# Design review of a minibinder against COA8 family protein Y39B6A.34

A tryptophan on a target helix, met by two binder helices at once, marked the site on Y39B6A.34, a mitochondrial COA8 family protein from Rhabditida.

Target sequence: MSSISSSSSNVRMDRRFDWVGPPDNLSKIRKIMLRRVDNESELERQYRLAREELNQWNSDFWAEHNQLFDRQKSDFVERKQQELGRLEHVSANELSEFYRDFLNDRHVAMMAYNKEWYRRNLQLIWPALKVNVVRFFRMARR

Starting minibinder, 63 residues: MKWRRAKNLPDQEQLQAAAQILMLPGERQLKEAKKLLEYADKQDDDDWAAAKEILREIIAARQ

All structures and outcomes here were predictions, with no measured affinities behind them.

That tryptophan, Trp62, lay against Leu15 and Ala19 of the binder's first helix and Ile54 of its third. The binder's N-terminal loop ran along a target loop, making backbone hydrogen bonds to target Asp18 and Val20. Each step applied one edit to the current lead, the best design up to that point, and was judged against it.

1. R4Y replaced an arginine in the N-terminal loop that paired through its backbone with target Val20 and sat near the like charge of target Arg30. The variant ranked far worse. Tyr4 kept the backbone bond and removed the apparent repulsion, so the local contacts did not explain the loss.

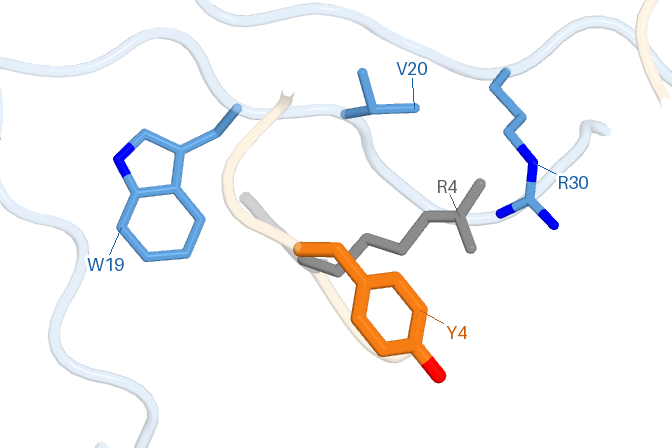
R4Y beside target Trp19, Val20 and Arg30, with the old side chain in gray, the new one in orange and target residues in blue. Only one of the repeated predictions is pictured each time, with dashes for its possible hydrogen bonds; the text follows the consensus of the predictions, so the two can differ.

2. M23F changed a first-helix methionine that rested against target His107, Met110 and Met111. The edit was predicted to improve binding and was carried forward. Phe23 met the same residues, and its rigid ring may have suited this methionine-rich surface better than a flexible chain. Elsewhere, binder Glu57 gained a hydrogen bond to target His65, while binder Ala19 lost one to target Asn114.

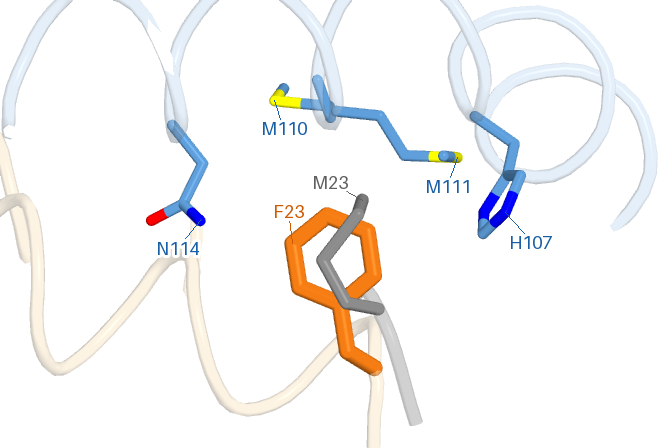
M23F with target His107, Met110, Met111 and Asn114.

3. E57D shortened the third-helix glutamate that hydrogen-bonded to target His65 and lay against target Phe69. This was predicted to destabilize the complex severely. Asp57 lost the bond and only grazed target Phe69 and Tyr99. Since the charge was unchanged, the missing reach was the likely cause.

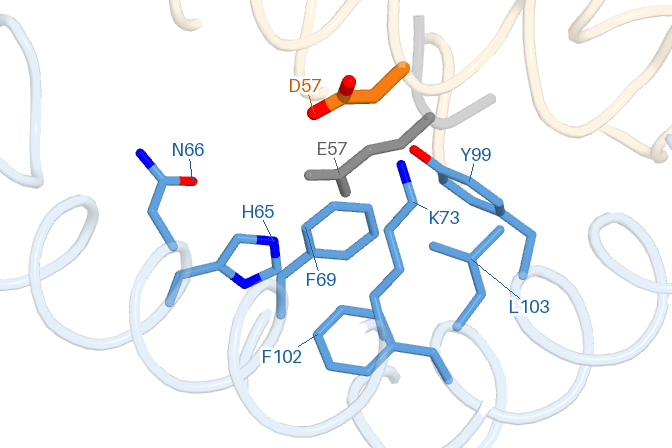
E57D among target residues including His65, Phe69 and Tyr99.

4. A61Y enlarged an alanine at the end of the third helix, which touched target Tyr99 and Arg100 and made backbone hydrogen bonds to target Ser96 and Arg100. It ranked far worse than the current lead. Tyr61 reached target Leu103 but lost the Arg100 bond, and binder Ala60 and Gln63 lost theirs to Ser96. The ring probably displaced the helix end.

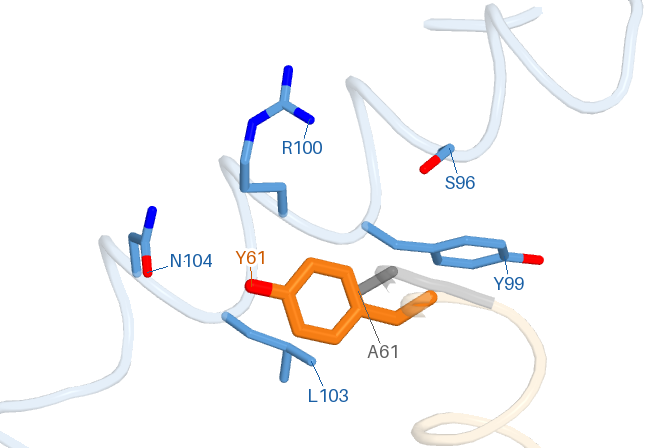
A61Y near target Ser96, Tyr99, Arg100 and Leu103.

5. P10A replaced the loop proline just before the first helix, which sat against target Val20 and Ile32. The edit was predicted to impair binding. Ala10 made no lasting contact, and binder Ala6 also came away from Val20. The proline ring likely supplied both nonpolar surface and a restraint on the loop's shape.

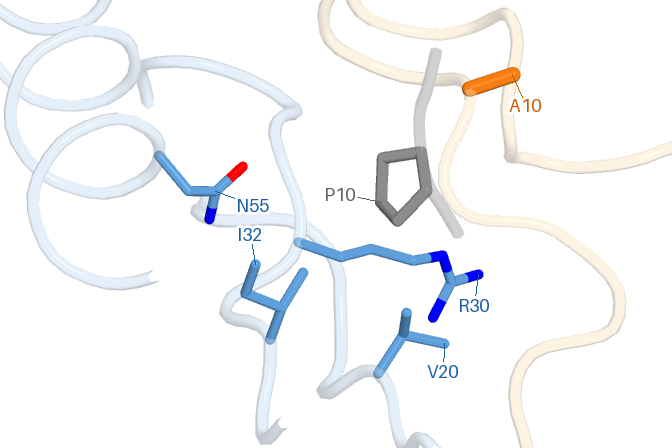
P10A with target Val20, Arg30, Ile32 and Asn55.

6. Q12D altered a glutamine at the start of the first helix, hydrogen-bonded in the current lead to target Asn55 and Asn58. The variant ranked better and became the current lead. Asp12 traded those partners for target Trp117, touching it and forming a hydrogen bond. An indole NH is a good donor to a carboxylate, and aspartate is often favorable at a helix's N-terminus; either effect could have helped.

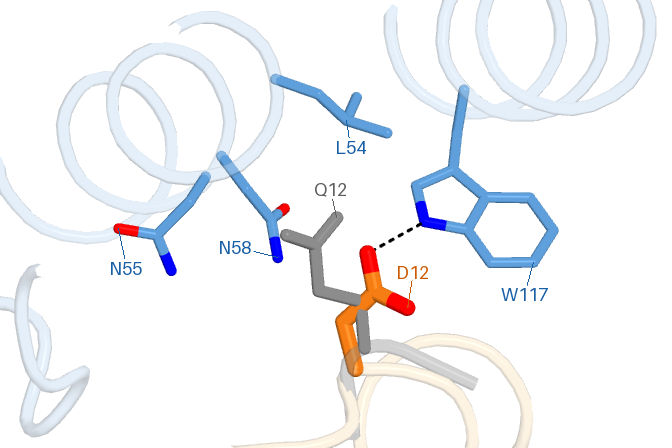
Q12D with target Leu54, Asn55, Asn58 and Trp117.

7. P10Y put an aromatic side chain in place of the loop proline, which still contacted target Val20 and Ile32. The design ranked far worse. It could not be placed reliably on the target, so no new contacts could be read. Together with the alanine result, this suggested that bulk could not substitute for proline's particular shape.

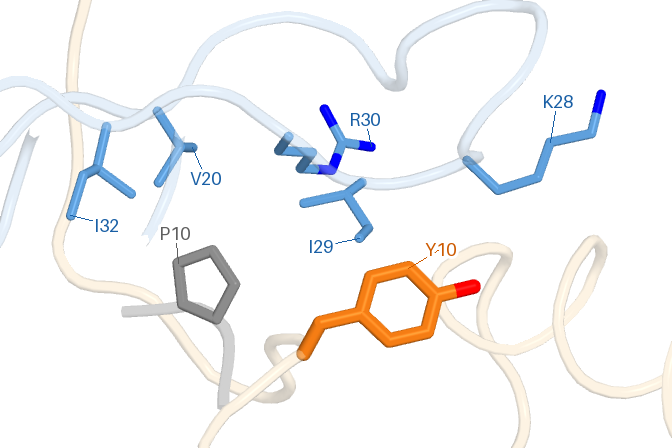
P10Y laid onto the earlier design's pose, near target Val20, Ile29, Arg30 and Ile32.

8. R5W exchanged a loop arginine that lay against target Phe17 and Trp19. The exchange was predicted to destabilize the complex. Trp5 touched the same pair, and binder Asp12 gained a hydrogen bond to target Asn58, so the contacts gave no clear reason. One possibility was a lost cation–π attraction between the arginine and the rings.

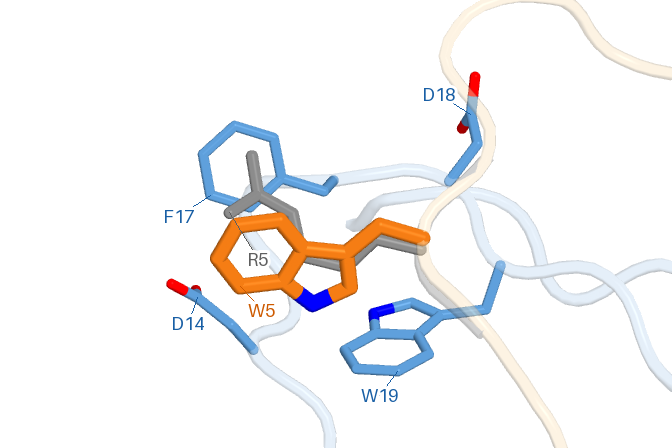
R5W beside target Asp14, Phe17, Asp18 and Trp19.

9. E57A cut back the third-helix glutamate, then bonded to target His65 and resting on target Phe69 and Tyr99. Binding was predicted to be greatly impaired. Ala57 held no consistent contact, and binder Ala60 lost its backbone bond to target Ser96. As with aspartate, the side chain seemed too short to reach its partners.

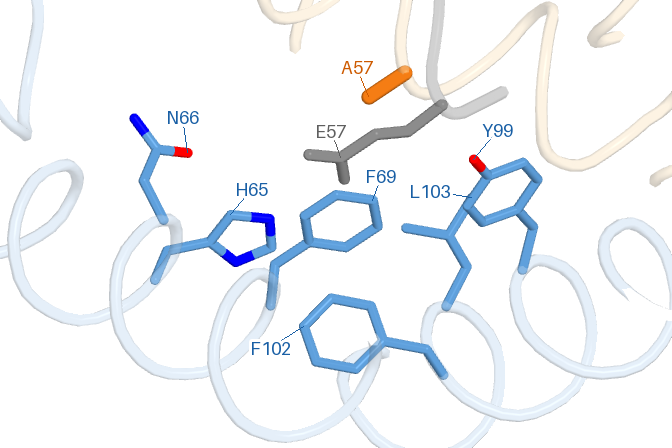
E57A near target His65, Phe69 and Tyr99.

10. L22Y replaced a first-helix leucine nestled against target Leu103 and Met110. The result ranked worse. Tyr22 kept both contacts and added hydrogen bonds to the target backbone at Leu103 and His107, but the third helix lost contacts with target Lys28, Ser96 and Tyr99. Making room for the ring may have cost more than the new bonds returned.

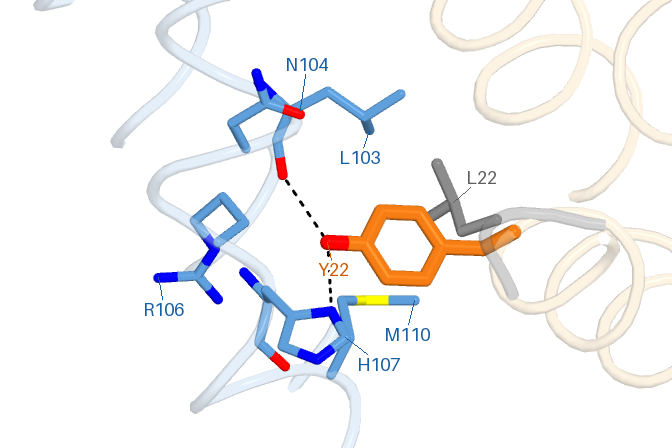
L22Y with target Leu103, His107 and Met110.

11. A60S added a hydroxyl to a third-helix alanine that touched target Tyr99 and bonded through its backbone to target Ser96. The ranking was essentially unchanged, and the current lead was retained. Ser60 made the same contacts, suggesting that the hydroxyl fitted but added nothing.

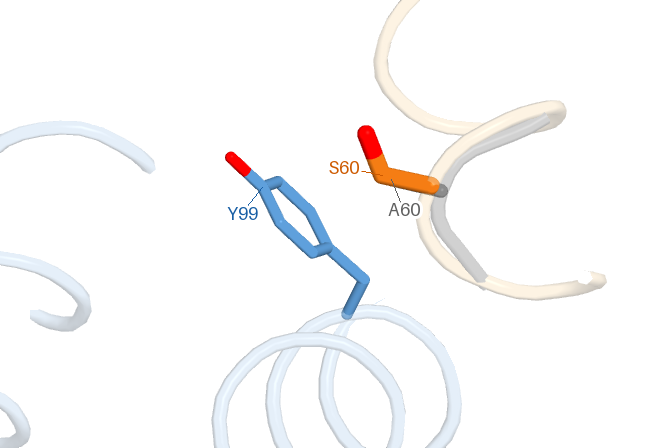
A60S beside target Tyr99.

12. Q20I placed a branched, nonpolar residue where a first-helix glutamine had hydrogen-bonded to target Tyr118. It was predicted to destabilize the complex strongly. Ile20 only brushed Tyr118, and binder Phe23 lost contact with target Asn114. Isoleucine's side chain cannot form hydrogen bonds, which probably made it a poor match for these polar groups.

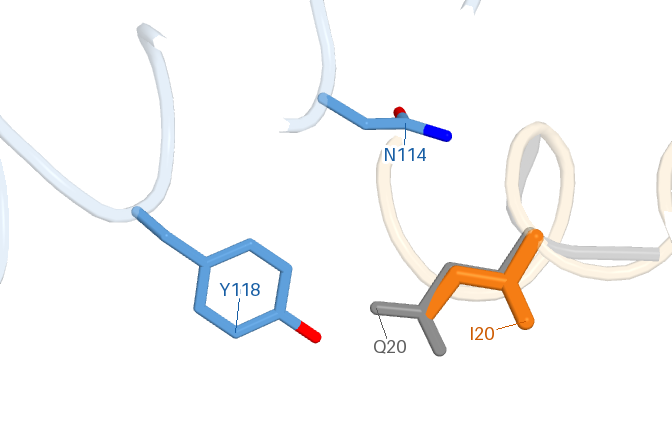
Q20I with target Asn114 and Tyr118.

13. L9E introduced a charge at a loop leucine that leaned on target Asp18 and Leu34. This variant ranked worse. Glu9 left both for a salt bridge with target Arg51, binder Pro10 took over the vacated contacts, and binder Ala6 parted from target Trp19 and Val20. The salt bridge apparently did not repay the rearrangement of the loop.

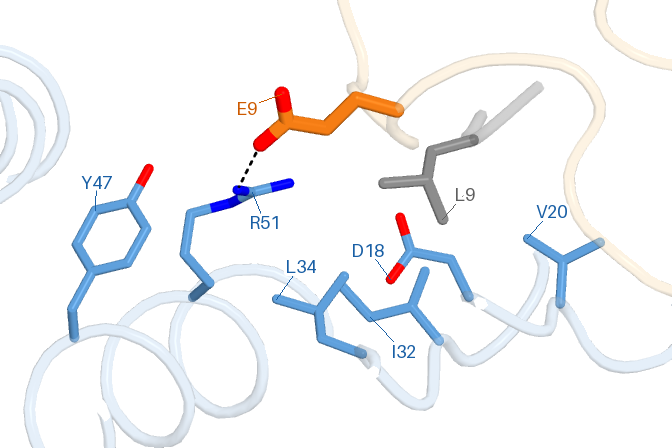
L9E near target Asp18, Leu34 and Arg51.

14. E57I substituted a hydrophobic side chain for the third-helix glutamate that engaged target His65, Phe69 and Tyr99. The edit was predicted to impair binding sharply. Ile57 touched target Phe69 and Leu103 but could not bond to His65. All three replacements had lost that bond, which pointed to a need for both length and a hydrogen-bonding tip.

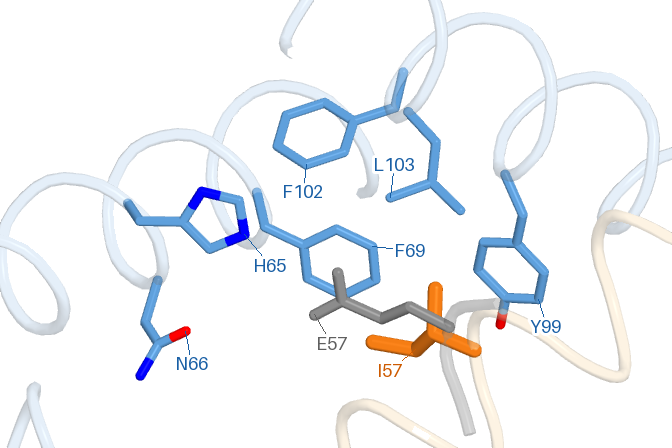
E57I among target His65, Phe69, Tyr99 and Leu103.

15. D11S changed the loop aspartate immediately before the first helix, a residue with no persistent target contact. It was predicted to stabilize the complex and joined the current lead. Ser11 had no steady partner either, so contacts did not account for the gain. Removing a negative charge beside binder Asp12, while keeping a residue able to cap the helix, may have helped.

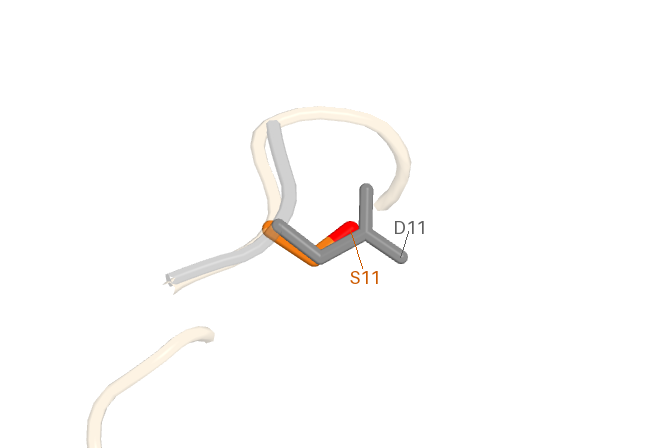
D11S, with no target residue close enough to be drawn.

16. R4E reversed the charge of the loop arginine that sat near target Arg30 and paired with the backbone of target Val20. The variant ranked far worse. Glu4 kept the backbone bond and formed a salt bridge with Arg30, but the binder shifted: its Pro10 left target Ile32, and its Asp12 left target Trp117 for Arg51. Those losses may have outweighed the new pairings. Since tyrosine had also fared badly, arginine perhaps supported the loop in a way its target contacts did not reveal.

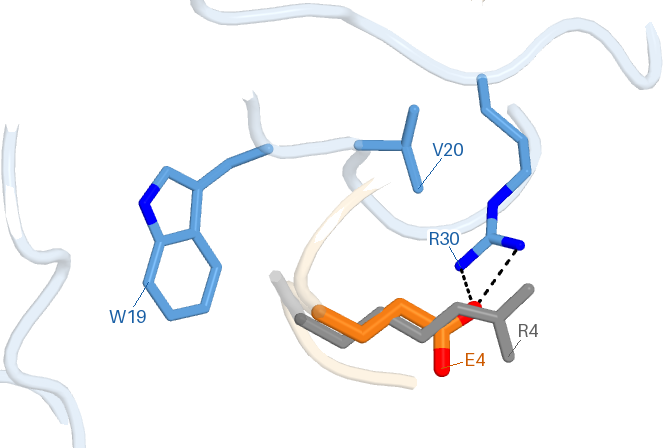
R4E beside target Trp19, Val20 and Arg30.

17. A50G removed the methyl group of a third-helix alanine that lightly touched target Ser27, Lys28 and Ile29. It ranked worse than the current lead. Gly50 still skimmed Ser27 and Lys28 but no longer Ile29. With so little contact at stake, glycine's tendency to loosen a helix was a plausible cause.

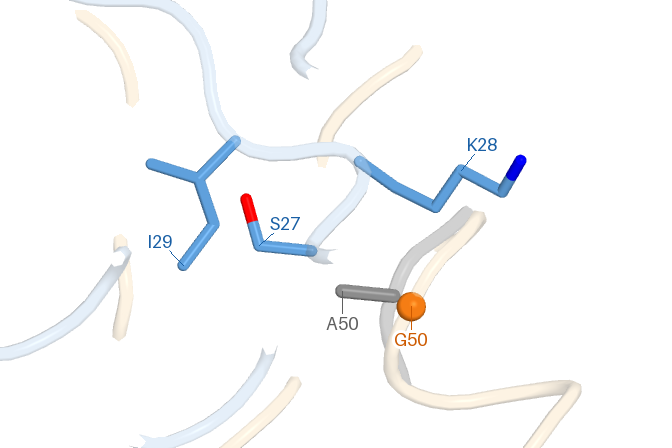
A50G with target Ser27, Lys28 and Ile29.

The best design combined D11S, Q12D and M23F. It ranked far better than the starting minibinder, and its interface was predicted with confidence.

Final sequence: MKWRRAKNLPSDEQLQAAAQILFLPGERQLKEAKKLLEYADKQDDDDWAAAKEILREIIAARQ

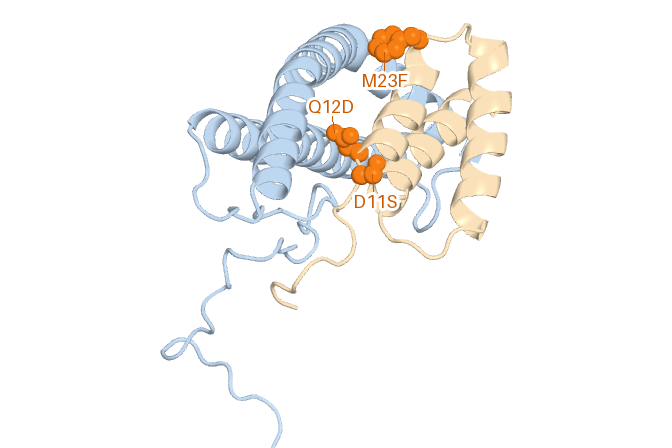
The whole final complex, with the target in pale blue, the binder in pale orange and the side chains changed by D11S, Q12D and M23F as orange spheres.

In the N-terminal loop, the predictions favored keeping Arg4, Arg5 against target Phe17 and Trp19, a nonpolar Leu9 on target Leu34, and Pro10 on target Ile32. This loop was held by backbone bonds from Arg4 and Ala6 and by the broad contacts of binder Trp3, which was never varied. Serine was preferred to aspartate at binder position 11.

Along the binder's helices, they favored Asp12 facing target Trp117, a hydrogen-bonding Gln20 near target Asn114 and Tyr118, and hydrophobic Leu22 and Phe23 around target Met110. Binder position 57 called for glutamate, long and polar enough to bond to target His65. Alanine was preferred at binder positions 50 and 61, and either alanine or serine served at 60. Binder Leu15, Ala19 and Ile54 still covered target Trp62 but were untested. The predictions disfavored tyrosine at 22 or 61, glycine at 50, and new salt bridges gained at the expense of the loop's existing fit.